The target is CutA, a bacterial divalent-cation tolerance protein; the sequence used here may be only one domain of it. The binder is a nanobody, a single antibody domain that usually meets its target through three variable loops, CDR1, CDR2 and CDR3.

Target sequence: MSETSNTNSIVVLVTIGSADEAATLAKTLVDEKLAACCNVIEKIRSIYRWEGKVCDEGETLLMIKAIAHNYDKLEKRIKELHSYQVPEIIAIDITRGFPPYLAWLKENSQP

The site combines helix, strand and loop. One helix offers D20, E21, T24 and K27, with L25 alongside; a second offers K79, E80 and L81; and the loop that follows runs through H82, S83, Y84 and Q85. The strand residue W50 lies at one edge. The surface is therefore mixed: acidic and basic side chains, a few greasy patches, and a stretch of loop whose backbone can accept or donate hydrogen bonds.

Everything below, structures and outcomes alike, is computed; no binding has been measured.

Starting binder, numbered sequentially along the chain: EVQLVESGGGLVQAGGSLRLSCVASGIILGDGAQAWYRQPPGNERDWVATIKNEYTLYADSVKGRFTVSRDNAKNTLYLQMNSLEPEDTATYYCWDNLHKIWGQGTLVTVSS

Predicted complex (target, then binder):
Amino acid sequence: MSETSNTNSIVVLVTIGSADEAATLAKTLVDEKLAACCNVIEKIRSIYRWEGKVCDEGETLLMIKAIAHNYDKLEKRIKELHSYQVPEIIAIDITRGFPPYLAWLKENSQP
Amino acid sequence: EVQLVESGGGLVQAGGSLRLSCVASGIILGDGAQAWYRQPPGNERDWVATIKNEYTLYADSVKGRFTVSRDNAKNTLYLQMNSLEPEDTATYYCWDNLHKIWGQGTLVTVSS
């Protein structure tokens, strides 16, 4: 019930250290139909606390368009391929969207 | 003392092969996340390949030619480089994510 009934579209955000790695991961996820579309935002500025210090570094943001039904498989695949030991992977529900686009998104998220 | 030490670089003709090694001391590589990077002369450091547990991922420019592997008994990361091209000329670095440690690098020069 839960997996098959959760067809909401989602955006999954993943941070990565390099734009080339992000693009390669994105191509893999789209090819395996775990994601319909990925956007690579090559320059973000990540500010966070690590080992008692505030860090400030450049990273790449991968925006993944997918469906909630596939989230667990998507997360697992990202964890397998990501060069970070504990990567940032968070999901946001798409509560509204242009219906033809959302239909396309669902059609292309069938692994 | 914690360090990663690369070796196996050198001069090779185009079409040739090299195997790079990265020996870890002071830490255990285990099934953790490690990567190879390379820095071509006068350029920024580029991602080459990742290994994490049994999974690998490769940059498009090396896919099918390079293979990353790890021998946990020797605490060593490897990069097998086949069908080398002049564009592969770079200093190659290994990297361990958990400990945020880079090696010193090993130079690979591919002559045409």

In the starting model, CDR2 does much of the work. T50 packs on S83, K52 reaches the backbone of K79, H82 and Y84, Y55 meets E80, and L57 lies against T24 and L81. From the framework, W47 covers D20, E21 and T24, while D60 forms a salt bridge with K27. In CDR1, A33 packs on S83 and its backbone hydrogen-bonds to Q85. In CDR3, W95, N97 and L98 cover S83, Y84 and Q85, and K100 packs on W50. This is the first working design; each variant below is compared with the working design of its moment.

## Variant 1: T50I, T56I, L57K

Three CDR2 edits arrive together. T50 packs on S83, T56 only grazes L81, and L57 packs on T24 and L81.

Predicted outcome of T50I, T56I, L57K: it strongly destabilizes the complex with the target. The model gives no reliable placement for the new side chains, so their contacts cannot be read. A charged lysine in place of a greasy leucine beside L81 is a plausible contributor, but the three edits are not separated. The working design stays as it was.

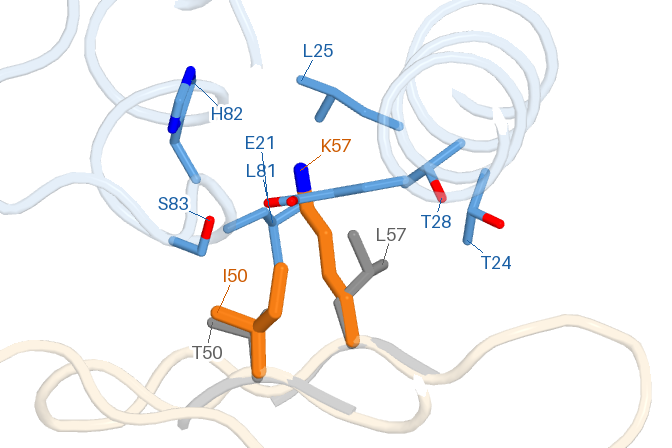
T50I and L57K (new side chains orange, old ones gray) laid onto the earlier design's pose, near target residues E21, T24, L81 and S83 (blue). Each close-up shows one of several predicted models, with close polar atoms joined by dashes; the text follows the consensus of the predictions, so the two can differ.

## Variant 2: L57M

This edit touches only L57 in CDR2, which packs on T24 and L81 of the target.

Variant L57M is predicted to behave as a binder equivalent to the working design. M57 keeps both contacts and adds L25, while K52 elsewhere loses its packing on K79. Leucine and methionine are both greasy and similar in size, which probably explains the small effect. The edit is not carried forward.

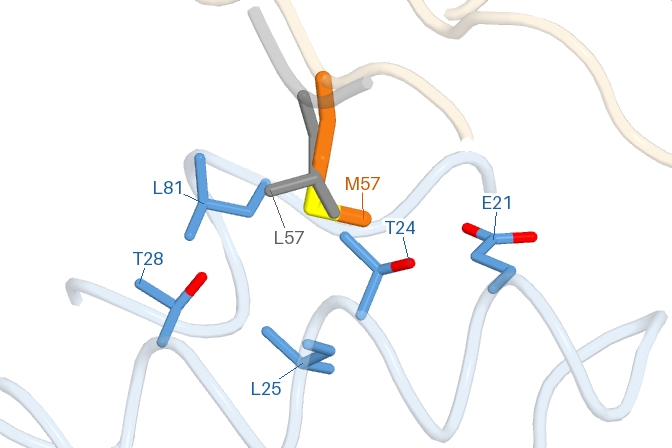
L57M beside target residues T24, L25 and L81.

## Variant 3: T56P

T56 sits in the middle of CDR2 and makes only slight contact with L81.

For the binder in complex with the target, T56P is predicted to be a strongly affinity-reducing change. The pose is too uncertain to show what P56 touches. Since T56 has little contact to lose, the harm more likely comes from proline's rigid backbone disturbing the loop. L57 stays leucine, T56 stays threonine, and the working design is unchanged.

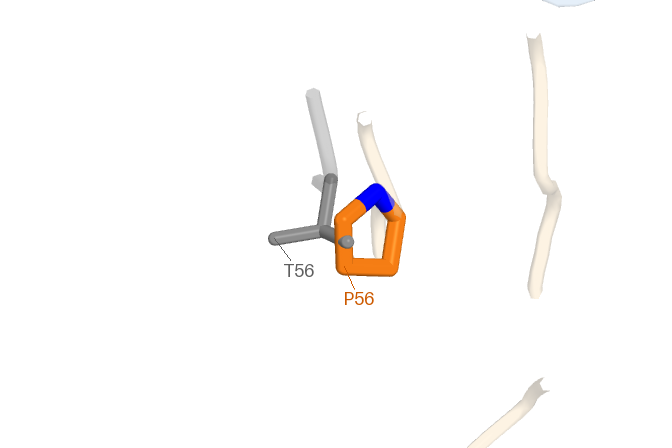
T56P in CDR2, with no target residue close enough to be drawn.

## Variant 4: Y55F

Y55, also in CDR2, packs on E80 and hydrogen-bonds to it. The edit removes the hydroxyl and keeps the ring.

Predicted affinity class for Y55F: unaltered. F55 still packs on E80, without the hydrogen bond. The ring's packing seems to matter more here than the hydroxyl. The working design keeps Y55.

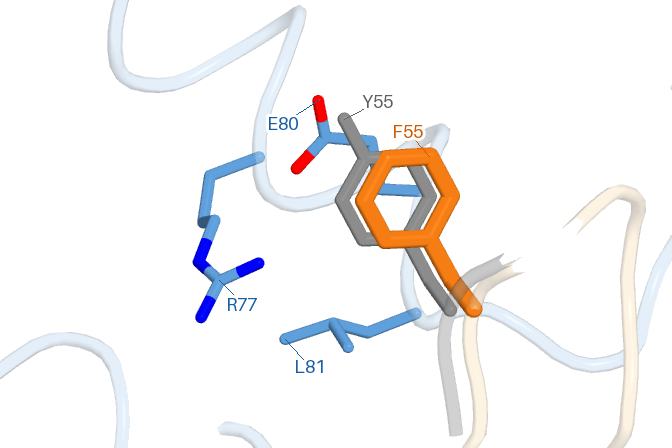
Y55F near target residues R77, E80 and L81.

## Variant 5: Y55P

The same tyrosine, with its packing and hydrogen bond to E80, is now replaced by proline.

Predicted outcome of Y55P: it destabilizes the complex with the target, and by a large margin. No dependable contacts can be assigned to P55. Proline has no aromatic ring and restricts the backbone, and either could account for the loss. Y55 remains.

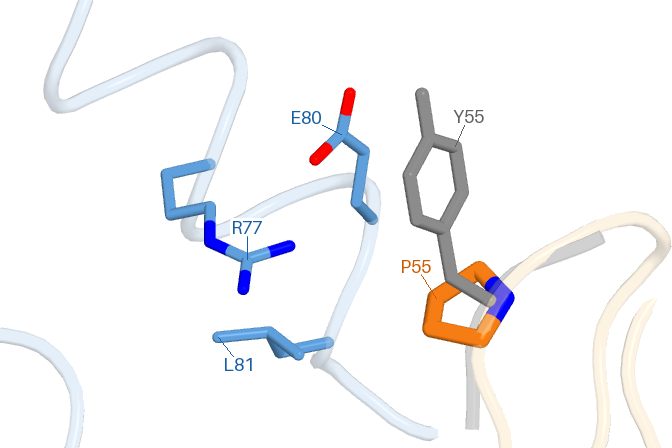
Y55P near target residues R77, E80 and L81.

## Variant 6: K52M

K52 in CDR2 uses its side chain to hydrogen-bond to the backbone of K79, H82 and Y84, and it also packs on K79 and Q85. Methionine is also long and flexible, but it is uncharged.

Variant K52M is predicted to behave as a compromised binder. The model does not settle on a position for M52. The likely reason is that methionine cannot replace lysine's hydrogen bonds to the target backbone. K52 remains.

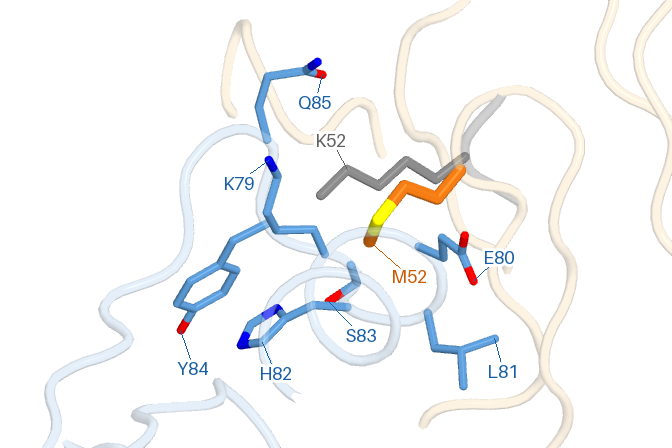
K52M laid onto the earlier design's pose, near target residues K79, H82, Y84 and Q85.

## Variant 7: K52S

At the same position, serine replaces lysine. It is polar, but much shorter and uncharged.

For the binder in complex with the target, K52S is predicted to be an affinity-reducing change, and a large one. S52 has no trustworthy contacts in the model. Serine can form hydrogen bonds, but it is probably too short to replace lysine's reach across three backbone positions. K52 remains.

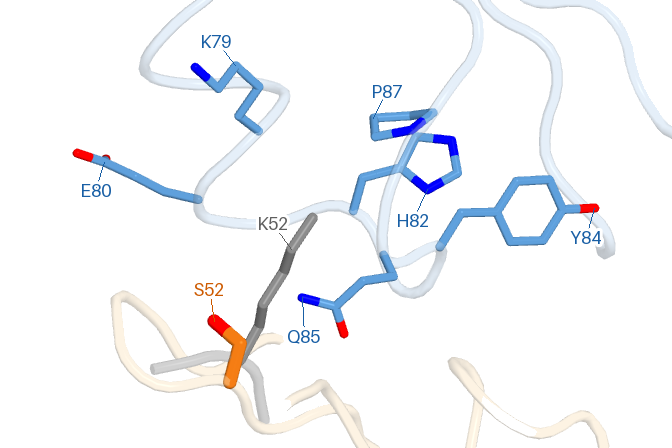
K52S laid onto the earlier design's pose, near target residues K79, H82, Y84 and Q85.

## Variant 8: Y55H

Histidine now takes the place of Y55, the residue that packs on and hydrogen-bonds to E80. It is aromatic too, but smaller and more polar.

Predicted affinity class for Y55H: compromised. H55 has no clear resting place in the model. Because phenylalanine is tolerated here, the trouble may lie in histidine's smaller, more polar ring. Y55 remains.

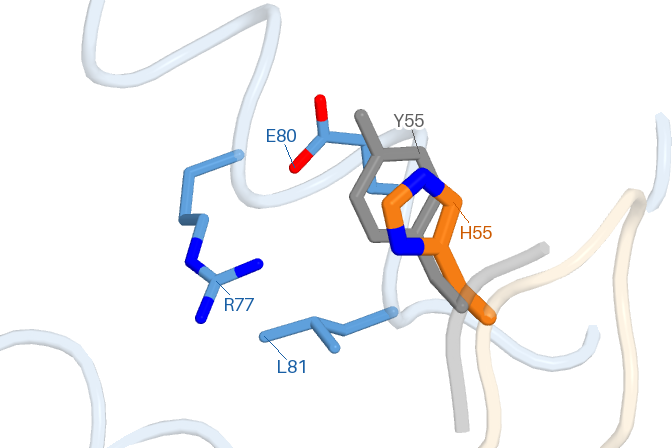
Y55H near target residues R77, E80 and L81.

## Variant 9: T50H

T50, at the start of CDR2, packs on S83 and makes no other listed contact. Histidine is larger and can both pack and hydrogen-bond.

Predicted outcome of T50H: it stabilizes the complex with the target. H50 packs on E21, H82 and S83, and its side chain hydrogen-bonds to the backbone of L81 and S83. K52 gives up its packing on K79 and Q85. The larger polar ring probably pays for that loss by engaging more of the loop. T50H is carried forward, so the working design now has H50.

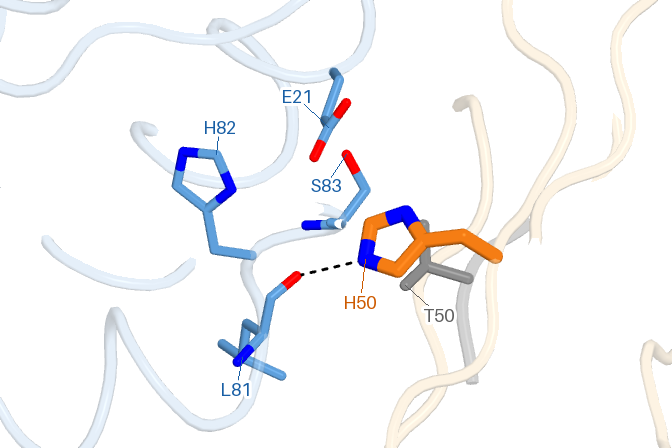
T50H near target residues E21, L81, H82 and S83.

## Variant 10: Y58F

Y58, late in CDR2, only skims T24. The edit removes its hydroxyl.

Variant Y58F is predicted to behave as a binder equivalent to the working design. F58 makes the same marginal contact with T24. With so little contact before or after, a small effect is unsurprising. Y58 stays.

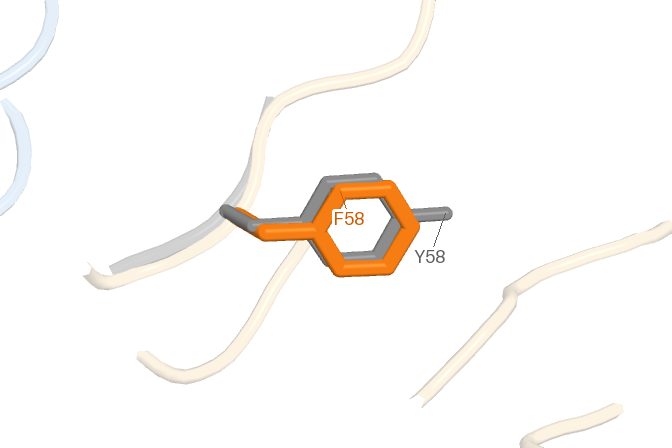
Y58F in CDR2, with no target residue close enough to be drawn.

## Variant 11: Y55G

Glycine replaces Y55, removing the whole side chain that packs on and hydrogen-bonds to E80.

For the binder in complex with the target, Y55G is predicted to be an affinity-reducing change. G55 hardly meets E80. Nearby, E54 now packs on E80, and H50 gains a hydrogen bond to the backbone of H82, but these gains do not appear to make up for the missing ring. Y55 stays.

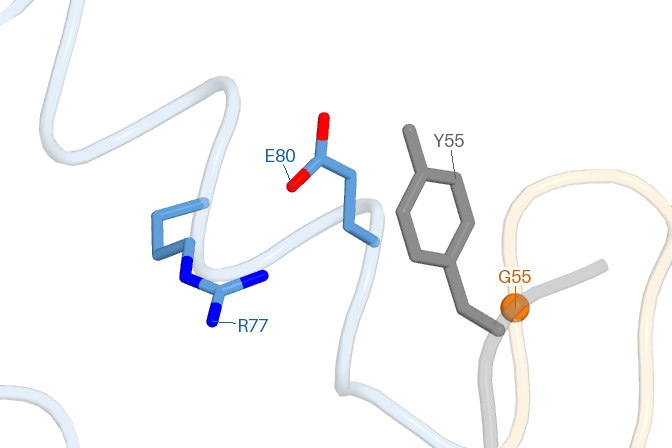
Y55G near target residues R77 and E80.

## Variant 12: Y55F, L57I, Y58I

Three CDR2 edits are combined. Y55 packs on and hydrogen-bonds to E80; L57, in the current working design, packs on T24, L25 and L81; Y58 grazes T24.

Predicted affinity class for Y55F, L57I, Y58I: compromised. None of the three new side chains is placed with confidence. Y55F alone is neutral in the starting design, so L57I, Y58I or the combination is the likelier source, but nothing here isolates it. None of the edits is kept.

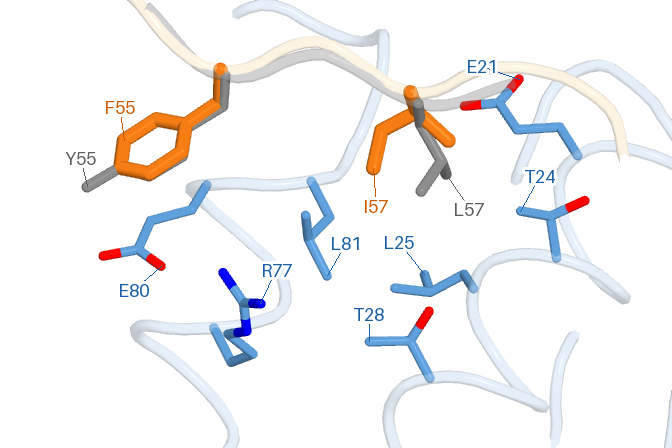
Y55F and L57I near target residues T24, L25, E80 and L81.

## Variant 13: L57M

The leucine-to-methionine edit returns, now in the design that carries H50. L57 packs on T24, L25 and L81.

Predicted outcome of L57M: it stabilizes the complex with the target. M57 packs on the same three residues. The listed contacts therefore do not explain the gain, nor why the same edit is neutral beside T50. L57M is carried forward, and the working design now has H50 and M57.

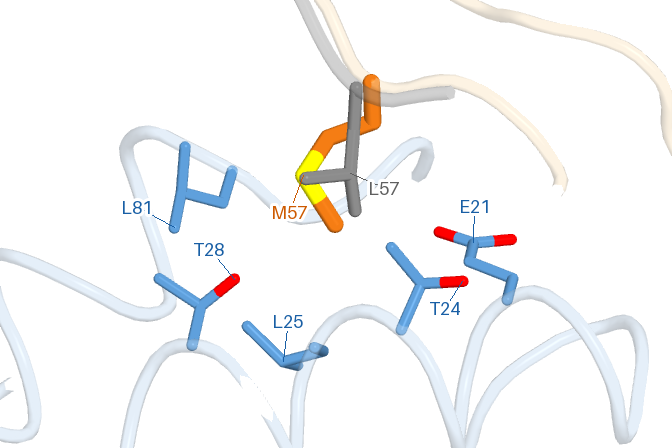
L57M near target residues T24, L25 and L81.

## Variant 14: A33G, H50T, N97H

These edits span all three loops. The backbone of A33 hydrogen-bonds to Q85. H50 packs on E21, H82 and S83 and hydrogen-bonds to the backbone of L81 and S83. N97 packs on Y84, and its side chain hydrogen-bonds to the backbone of Q85.

Variant A33G, H50T, N97H is predicted to behave as a severely compromised binder. The new contacts cannot be resolved. H50T reverses an edit the predictions favor, which probably contributes, but the shares of A33G and N97H remain unknown. All three edits are dropped.

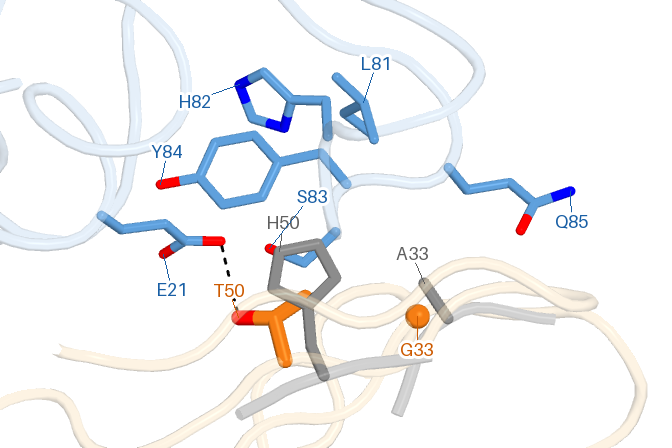
A33G and H50T near target residues E21, L81, S83 and Q85.

## Variant 15: G32Y, K52G, Y55D

G32 in CDR1 brushes Q85. K52 hydrogen-bonds to the backbone of K79, H82 and Y84. Y55 hydrogen-bonds to E80 and packs on E80 and L81.

For the binder in complex with the target, G32Y, K52G, Y55D is predicted to be a strongly affinity-reducing change. The model offers no firm contacts for the new residues. Glycine has no side chain to replace lysine's hydrogen bonds, a likely part of the loss, though the edits are not separated. The working design is unchanged.

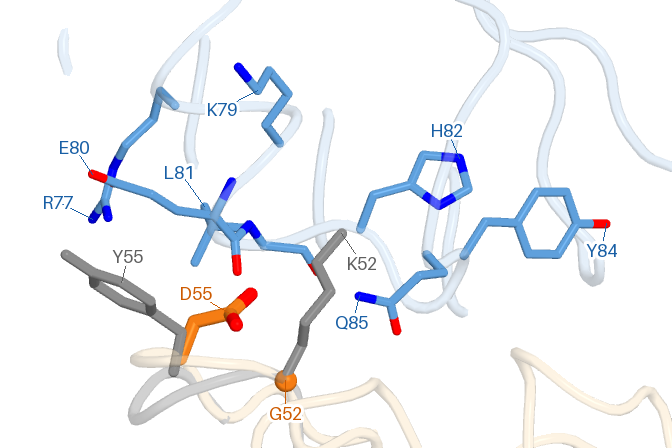
K52G and Y55D laid onto the earlier design's pose, near target residues K79, E80, H82 and Y84.

## Variant 16: Y55F, A59G, H99P

Y55 packs on E80 and L81 and hydrogen-bonds to E80. A59, at the end of CDR2, and H99, in CDR3, have no steady contact with the target.

Predicted affinity class for Y55F, A59G, H99P: improved. F55 keeps its packing on E80 and L81, G59 grazes T24, and P99 still touches nothing consistently. Elsewhere, W95 gains packing on S83 and L98 on W50, while H50 loses its hydrogen bond to the backbone of S83 and K100 its packing on W50. D46 also comes close to D20, a pairing of like charges that is unlikely to help. The gain may come from the rearranged CDR3, but no single edit can be credited. All three are carried forward.

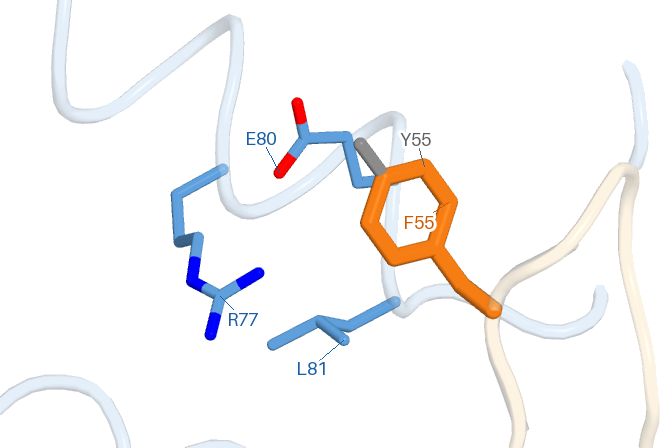
Y55F near target residues R77, E80 and L81.

## Variant 17: A33L

A33 in CDR1 contributes a backbone hydrogen bond to Q85. The edit puts a much larger greasy side chain there.

Predicted outcome of A33L: it destabilizes the complex with the target, by a large margin. L33 packs on S83, but the hydrogen bond to Q85 is no longer seen. H50 loses packing on H82, and F55 on L81. Y58 gains a backbone hydrogen bond to T24, and D46 no longer sits close to D20. Leucine's added bulk probably disturbs a closely fitted region. A33 stays.

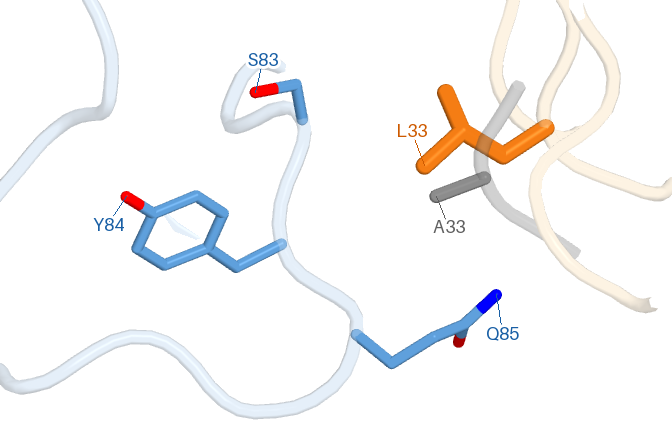
A33L near target residues S83, Y84 and Q85.

## The final design and what this target wants

The overall best design is the one reached with variant 16. It carries T50H, Y55F, L57M, A59G and H99P, and is predicted to be far better than the starting design, with moderate confidence in its modelled interface.

Final binder: EVQLVESGGGLVQAGGSLRLSCVASGIILGDGAQAWYRQPPGNERDWVAHIKNEFTMYGDSVKGRFTVSRDNAKNTLYLQMNSLEPEDTATYYCWDNLPKIWGQGTLVTVSS

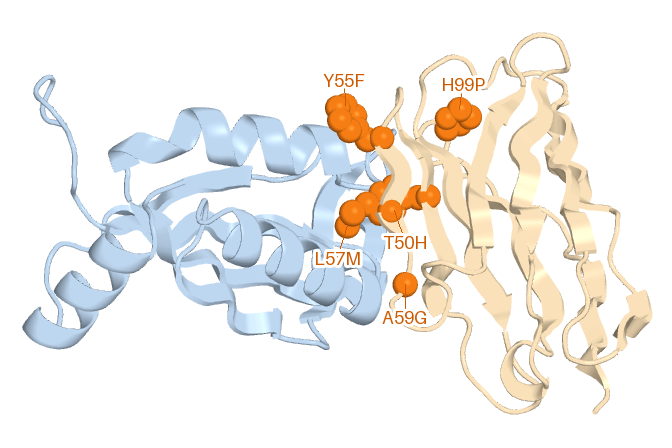
The whole final complex, with the target pale blue, the binder pale orange, and the side chains that differ from the start shown as orange spheres.

The predictions favor a binder whose CDR2 carries much of the interface. Position 52 wants lysine, long and able to hydrogen-bond to the backbone of K79, H82 and Y84; methionine and serine both fail there, and glycine fails in company. Position 50 favors histidine over threonine, with packing on E21, H82 and S83 and a hydrogen bond to the backbone of L81. Position 55 wants a large aromatic ring against E80 and L81. Phenylalanine serves about as well as tyrosine when tested alone, whereas proline, histidine and glycine are all predicted to weaken binding, and aspartate appears only in a failed combination.

Position 57 suits a flexible, greasy side chain against T24, L25 and L81. Methionine is neutral or better than leucine, depending on its surroundings; lysine and isoleucine appear only in losing combinations, so the case against them is weaker. At position 56, proline is best avoided even though the residue barely meets the target. Position 33 favors small alanine, whose backbone bonds to Q85, over bulky leucine; glycine is untested alone.

Other contacts are part of the final model but lack a single-edit test. W47 covers D20, E21 and T24, and D60 pairs with the oppositely charged K27. In CDR3, W95 packs on S83 and Y84, N97 on Y84 with a hydrogen bond to the backbone of Q85, and L98 on W50 and Q85. K100 forms a salt bridge with E57 and a hydrogen bond to Y48. These are sensible to preserve, though their individual worth is unknown. The closeness of D46 to D20 suggests caution about adding negative charge near that acidic patch.